Interface swaps in a minibinder against Pseudoalteromonas inosine-5'-monophosphate dehydrogenase

Target sequence, possibly a single domain of the enzyme: MFDLKVHHVMSRSFLSLSPDLELTAAIALLKKHQVIGAPVVDEQQQLVGYLSEQDCLAPLTINSYFCDGRITVADVMHQDVLTTSTQTPLLEVALKMQQPHKPKQYPVVEQNKVIGIVSRTQVLHALSRSYQSCNAA

Starting minibinder, 77 residues: PSREEIKKLIKLMLFSFFRRGEYMERFSRRFLRKLIREGLMSREELIEIFREFYQEYSYLFSQSEEELERIFKRLIQ

Here is the predicted structure of the unmutated complex.
Amino acid sequence: MFDLKVHHVMSRSFLSLSPDLELTAAIALLKKHQVIGAPVVDEQQQLVGYLSEQDCLAPLTINSYFCDGRITVADVMHQDVLTTSTQTPLLEVALKMQQPHKPKQYPVVEQNKVIGIVSRTQVLHALSRSYQSCNAA
Amino acid sequence: PSREEIKKLIKLMLFSFFRRGEYMERFSRRFLRKLIREGLMSREELIEIFREFYQEYSYLFSQSEEELERIFKRLIQ
Repeated sequence: MFDLKVHHVMSRSFLSLSPDLELTAAIALLKKHQVIGAPVVDEQQQLVGYLSEQDCLAPLTINSYFCDGRITVADVMHQDVLTTSTQTPLLEVALKMQQPHKPKQYPVVEQNKVIGIVSRTQVLHALSRSYQSCNAA
Repeated sequence: PSREEIKKLIKLMLFSFFRRGEYMERFSRRFLRKLIREGLMSREELIEIFREFYQEYSYLFSQSEEELERIFKRLIQ
């Protein structure tokens, strides 16, 4: 069993969104940065939510029938965000990701601030390298 | 939009809200209150639509109708 932790594999460069951002502007940022979701942080860089492309579908469908005015990220974001920390063993994250309805990415939070993102792809790559090392002999 | 279209949109919102862990709570509350404020739906009609929704999708929920209805009633208050 390898001893990797979240900070060994997490991305420190990531898109974050403001809760006050207009929803279509947020969608454009998701597209520009080639991500399907992003953490939402306030002015103090505290995690307040998570927005995914899927979260946008129902509100925009409903809005196609109503002129509902301005829709912000805060209006549609998921507020109960599953997170991890820098010192969490990577195998623990791997186990969590295999449970039903668990996210493909976890914001990495330290002192209530988002400092990174760990993705299923990053976890998978680390496990793959460990497997290759174990079998190289 | 027709009353049938509004009913379909309410069920779409309910599926998103309850199936995915209270997603879009602020949007959902604003939408439902707008329907009530503009006279498009009464609170009683919304509760009836919720019950239809639960009957259609009960196989997806471990929670009872009473539990989810209580949450829904708070959402429309």

The site on the dehydrogenase had a largely hydrophobic helical face, formed by A58, P59, T61, I62, Y65 and F66, with polar Q54, D55, D68, D75 and H78 around it. The starting binder covered this face with side chains from helix 1 (L9, L12, M13) and helix 2 (F27, F31, L35). The loop between those helices lay against target Q54, D55, A58, P59, V76 and H78.

Every structure and outcome here reflects a computed view of the interface, not an experiment. Each round was compared with the parent sequence, meaning the best design up to that point.

Round 1. In the M24K and L35F variant, predicted recognition of the target was poorer than in the parent sequence. Binder M24 in the loop had rested on target A58, P59 and V76, and binder L35 on target F66. The variant could not be placed reliably on the target. A charge in a nonpolar spot or crowding by the larger ring may have been responsible, but the swaps were not separated. Both were dropped.

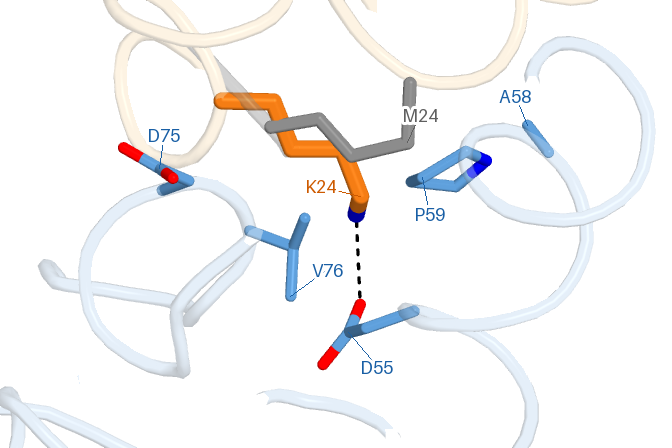
M24K, with the old side chain in gray, the new one in orange, and target D55, A58, P59, D75 and V76 in blue. Here and below, any dashes link polar atoms that lie close in one sampled model; the description keeps to bonds found in a majority of the models.

Round 2. The R19E and E22G variant was predicted to bind about as well as the parent sequence. Binder position 19, in helix 1, only grazed target H101 with either charge, and loop position 22 had no stable partner before or after. Binder Y23 gained a hydrogen bond to the backbone of target D55, without evident benefit. Neither swap was kept.

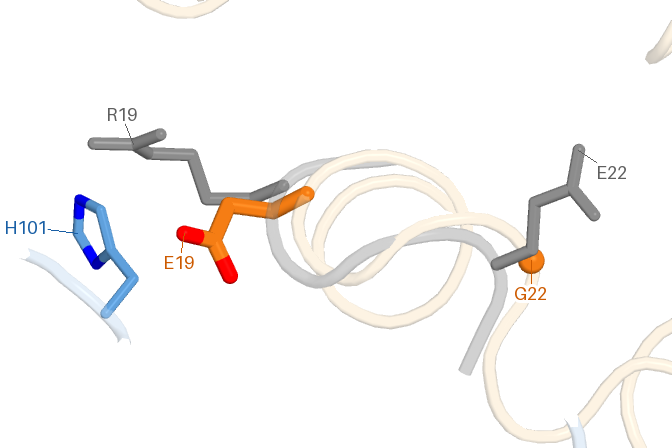
R19E and E22G, shown with target H101.

Round 3. When L9F was introduced into the parent sequence, modelled binding was weakened. Binder L9 had nestled against target I62, Y65 and F66, whereas the variant had no dependable binding position. Phenylalanine is also hydrophobic, so its larger, rigid ring was the likely problem. Leucine stayed.

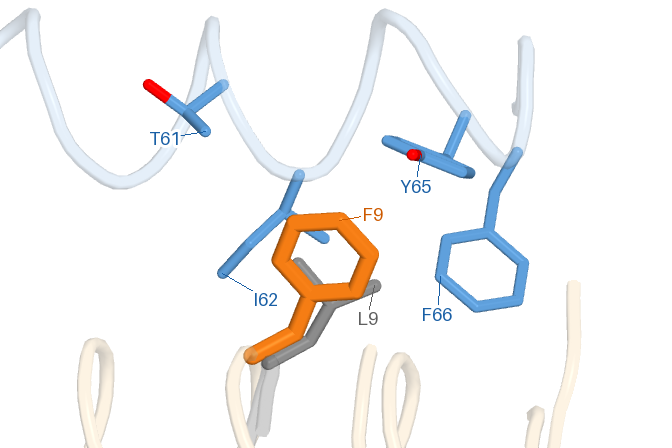
L9F, shown with target T61, I62, Y65 and F66.

Round 4. For R19S, the computed binding verdict was steady. Serine gave up the arginine's marginal contact with target H101, while neighboring binder R20 picked up a hydrogen bond to target H78. The long side chain at position 19 appeared to contribute little, and the swap was not adopted.

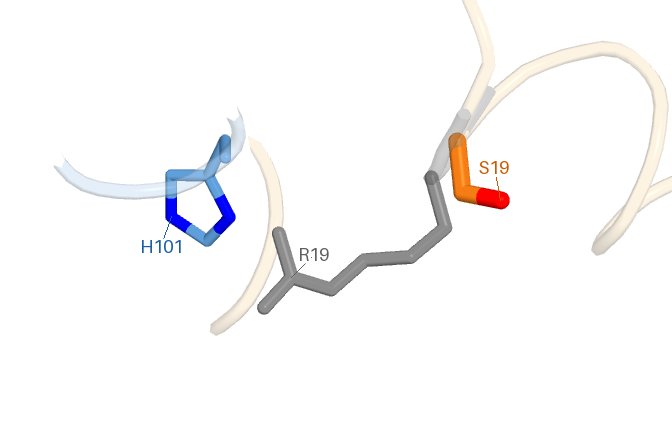
R19S, shown with target H101.

Round 5. M13L and Y23A were evaluated together, and the predicted effect on binding was favorable. In helix 1, binder L13 met target I62 as methionine had. In the loop, binder A23 kept the tyrosine's contact with target H78 but not with D55. Binder I6 now reached target F66, and binder M24 formed a main-chain hydrogen bond with target V76. Removing the bulky ring may have let the loop settle, although this round could not divide the credit. Both swaps were carried forward.

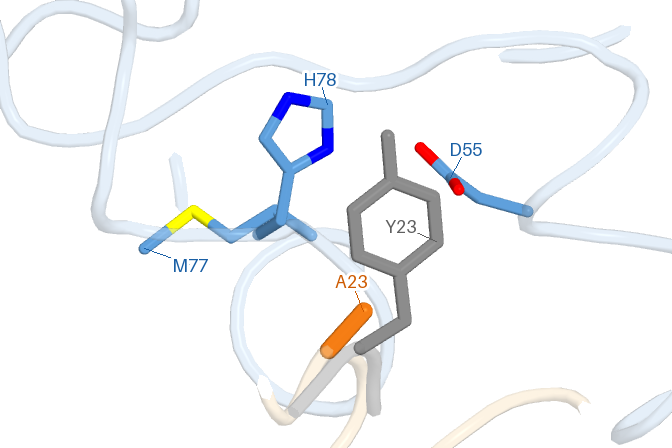
Y23A, shown with target D55, M77 and H78.

Round 6. With F27H applied, binding was expected to go down. Binder F27 in helix 2 had lain against target P59, I62, I71 and D75. Histidine lost target I71 but kept the rest, including a main-chain hydrogen bond to D75. A new contact between binder L40 and target F66 did not compensate. The smaller, more polar ring probably suited this mostly hydrophobic patch less well, and phenylalanine was retained.

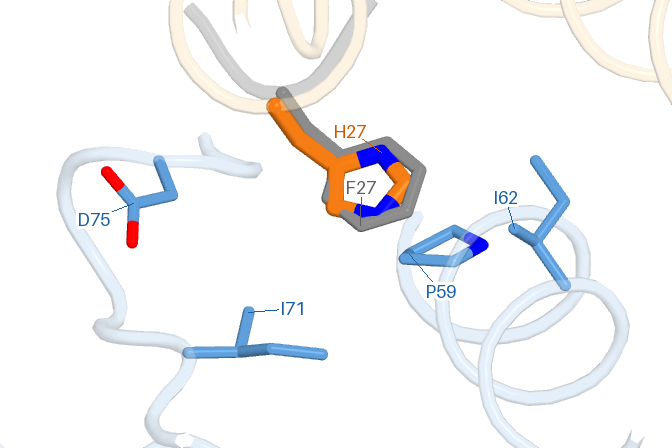
F27H, shown with target P59, I62, I71 and D75.

Round 7. In the R19M variant, predicted recognition roughly equaled that of the parent sequence. Binder R19 had by now formed a hydrogen bond to target H101, which methionine lost. Binder E5 also left target Y65, while binder R20 gained a backbone hydrogen bond with target H78. Position 19 again looked tolerant, and the parent sequence stood.

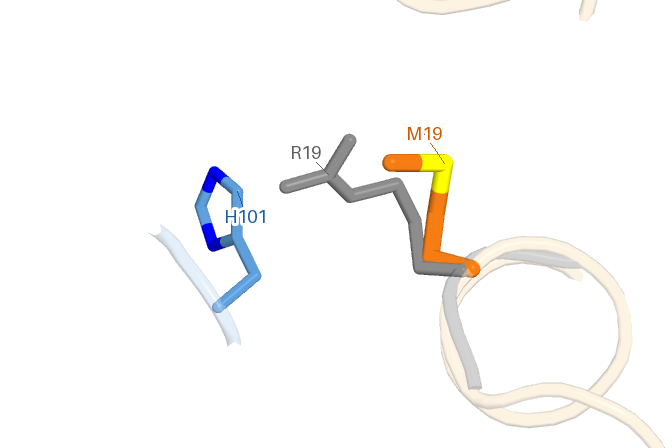
R19M, shown with target H101.

Round 8. The M24N variant was predicted to bind far more avidly than the parent sequence. Asparagine gave up methionine's packing against target A58 and V76, kept the P59 contact and the main-chain bond to V76, and added a hydrogen bond to the backbone of target D55. Nearby, binder G21 formed main-chain hydrogen bonds with target Q79 and D80, and binder A23 reached target D55. In exchange, binder L9 lost target F66, and binder L12 eased away from target A58 and T61. The short amide plausibly anchored the loop in a position worth more than the lost helix packing. M24N was carried forward.

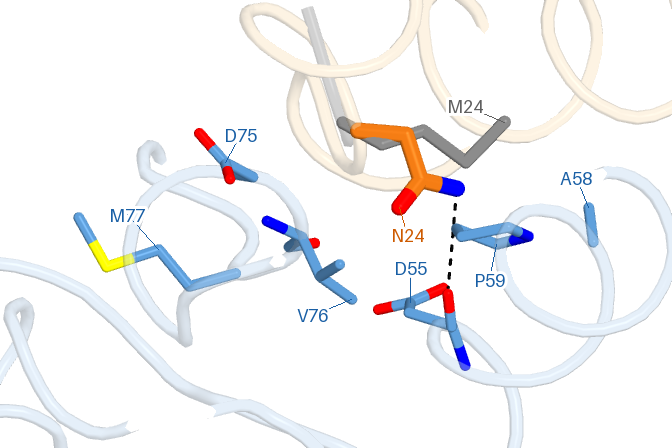
M24N, shown with target D55, A58, P59, D75, V76 and M77.

Round 9. When R20M was introduced, modelled binding was greatly weakened. Binder R20 in the loop had hydrogen-bonded to target S52 and Q54, lain along Q54 and D55, and formed a salt bridge with D55. Methionine kept only the packing against target Q54, and binder A23 and N24 also lost their hold on target D55. Arginine's charged, hydrogen-bonding tip seemed to support the surrounding loop, and the swap was discarded.

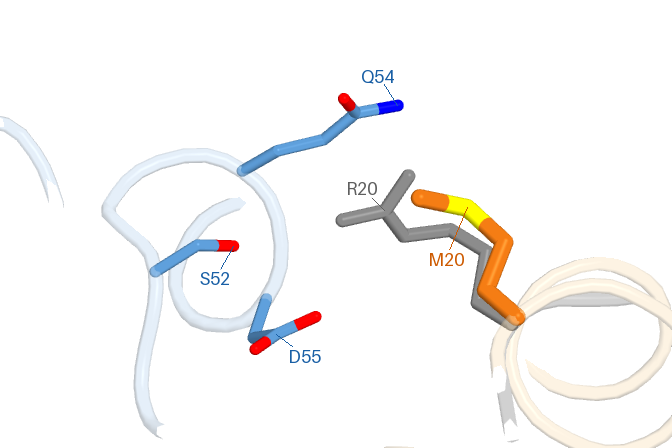
R20M, shown with target S52, Q54 and D55.

Round 10. For E22G alone, the computed verdict was improved binding. Binder position 22 only skimmed target M77 and H78 with either residue, and glycine no longer brushed Q79. Binder N24 gained packing against target V76, while binder E25 lost a hydrogen bond to target Q79. Glycine's backbone freedom may have eased the loop's fit. The same swap had been neutral alongside R19E in round 2, so the benefit perhaps depended on the loop changes made since. E22G was carried forward.

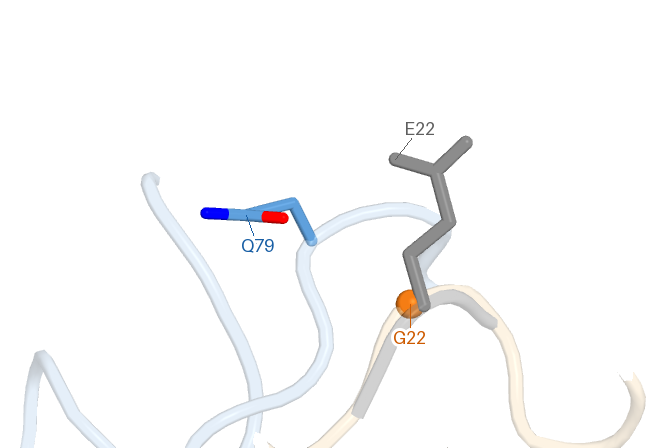
E22G, shown with target Q79.

Round 11. R20M and R30K were evaluated together, and the prediction for binding was unfavorable. Binder M20 again lacked the hydrogen bonds to target S52 and Q54 and the salt bridge to D55. In helix 2, binder K30 preserved the salt bridge to target D75. R20M was the likelier cause, given round 9. The drop was smaller here, but the parent sequence also differed, so lysine could not be credited with softening it. Neither swap was kept.

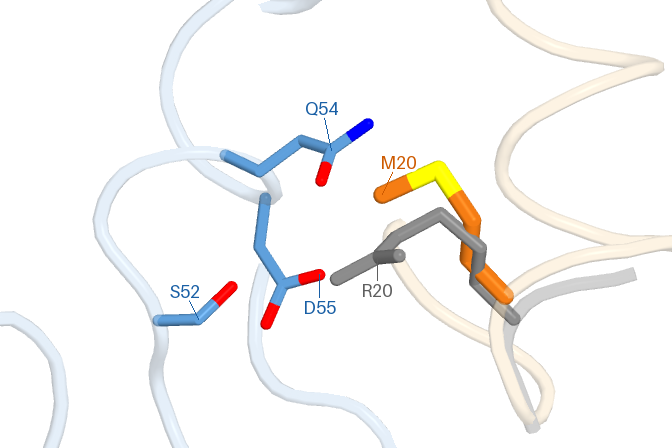
R20M, shown with target S52, Q54 and D55.

Round 12. With L40V applied, binding was expected to stay flat. Binder L40, in a loop beyond helix 2, had only brushed target F66, and the shorter valine made no lasting contact. There was apparently little to lose at this edge of the interface, and leucine remained.

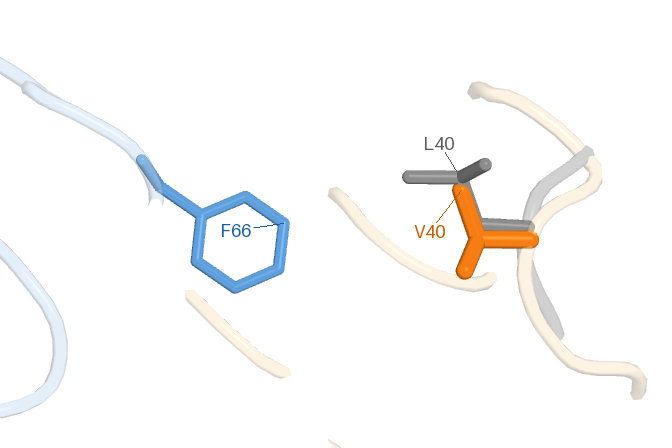
L40V, shown with target F66.

Round 13. In the R30E variant, predicted recognition was far poorer than in the parent sequence. The salt bridge from binder R30 to target D75 disappeared, glutamate found no stable partner, and binder L35 came off target F66. Whereas lysine had preserved the bridge, a negative charge probably repelled the aspartate and disturbed the seating of helix 2. The swap was rejected.

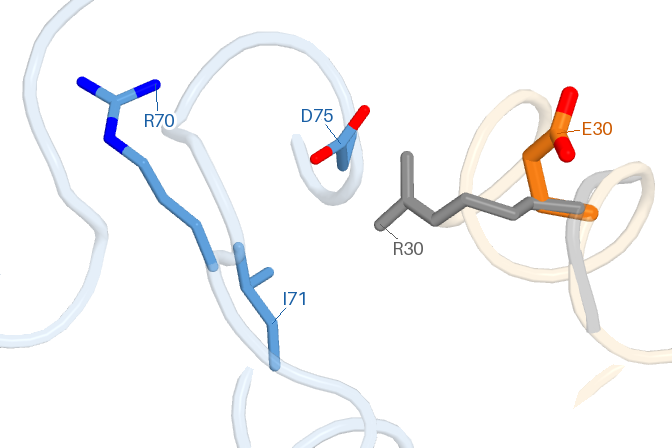
R30E, shown with target R70, I71 and D75.

Round 14. The A23Y variant was predicted to bind far less avidly than the parent sequence. Binder A23 had fitted against target D55 and H78, but the restored tyrosine merely skimmed M77 and H78. Binder G21 lost its main-chain bonds to target Q79 and D80, and binder R20 its packing against target D55. Binder L9 and L12 regained the contacts lost in round 8, yet these did not make up the difference. This single swap suggested that the remodelled loop had no room for a large ring, and alanine stayed.

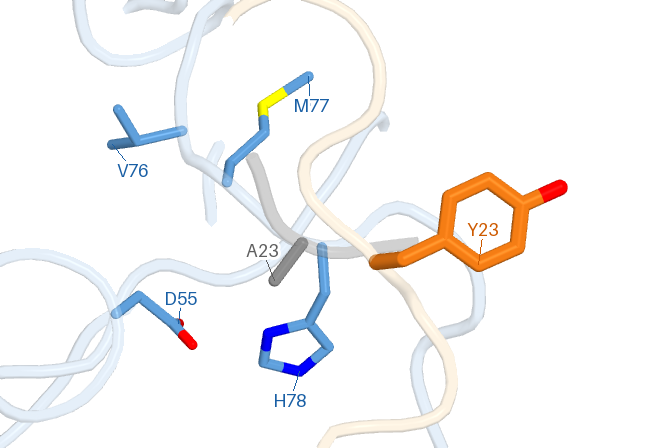
A23Y, shown with target D55, V76, M77 and H78.

Round 15. For I6L, the computed binding verdict was essentially no change. Both residues at this helix 1 position leaned on target F66, which seemed to accept either branching pattern in a hydrophobic side chain of this size. The parent sequence kept isoleucine.

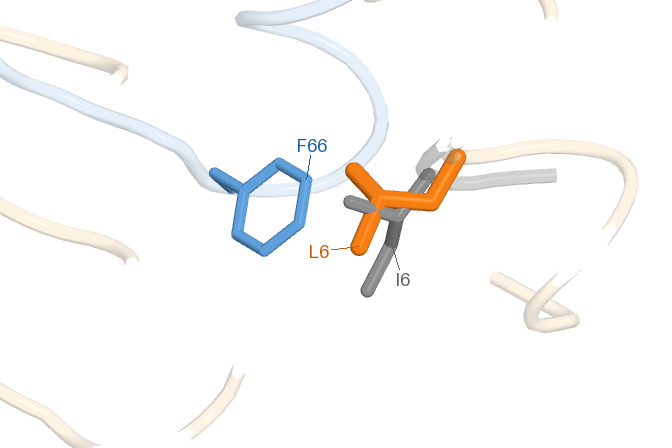
I6L, shown with target F66.

Round 16. E25N was evaluated, and its predicted effect on binding was strongly unfavorable. Binder E25, at the start of helix 2, had only glancing contact with target D75 and Q79, as did asparagine with D75 and V76. However, binder R20 lost its hydrogen bond to target Q54 and its packing against Q54 and D55. Binder E5 gained target Y65, and binder L12 gained target A58 and T61. The contacts at position 25 did not explain so large a drop, which may have come indirectly through R20. Glutamate was retained.

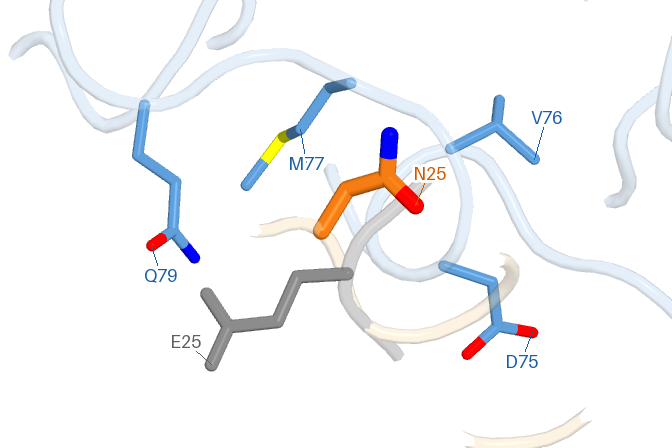
E25N, shown with target D75, V76, M77 and Q79.

Round 17. With L12V applied, binding was expected to hold level. Valine in helix 1 sat against target A58, which leucine had only grazed, but binder L35 lost its contact with target F66. These small changes may have offset each other, and the swap was not taken up.

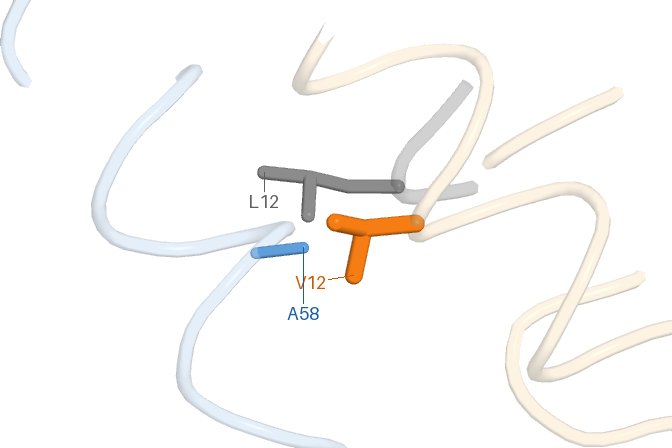
L12V, shown with target A58.

The best design overall came from round 10 and carried M13L, E22G, Y23A and M24N. It was predicted to bind far better than the starting minibinder, and its interface was modelled with confidence.

Final sequence: PSREEIKKLIKLLLFSFFRRGGANERFSRRFLRKLIREGLMSREELIEIFREFYQEYSYLFSQSEEELERIFKRLIQ

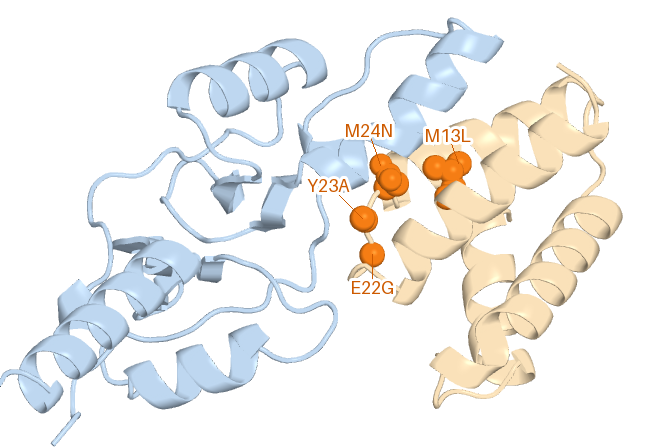
The whole final complex, with the target in pale blue, the binder in pale orange, and side chains that differ from the start as orange spheres.

Against this target, the predictions favored a closely fitted, hydrogen-bonded loop. That meant arginine at binder position 20 for target S52, Q54 and D55, and the main chain of binder G21 paired with target Q79 and D80. It also meant flexible glycine at 22, small alanine at 23, and asparagine at 24 to reach the target backbone at D55 and V76.

Beside the loop, the favored design covered target I62, Y65 and F66 with hydrophobic binder residues P1, I6, L9, L13, F31 and L35, and set the nonpolar ring of binder F27 against target P59, I62 and I71. Positive side chains met the target's aspartates, binder R30 with D75 and binder K34 with D68, although K34 was never varied. Binder positions 6, 12, 19 and 40 tolerated the swaps tried.

The predictions argued against bulky rings at binder positions 9 and 23, a polar ring at 27, a negative charge at 30, removing the arginine at 20, and trading E25 for asparagine despite its slight contact. Extra packing from helix 1 did not pay when it came at the cost of the loop's hydrogen bonds.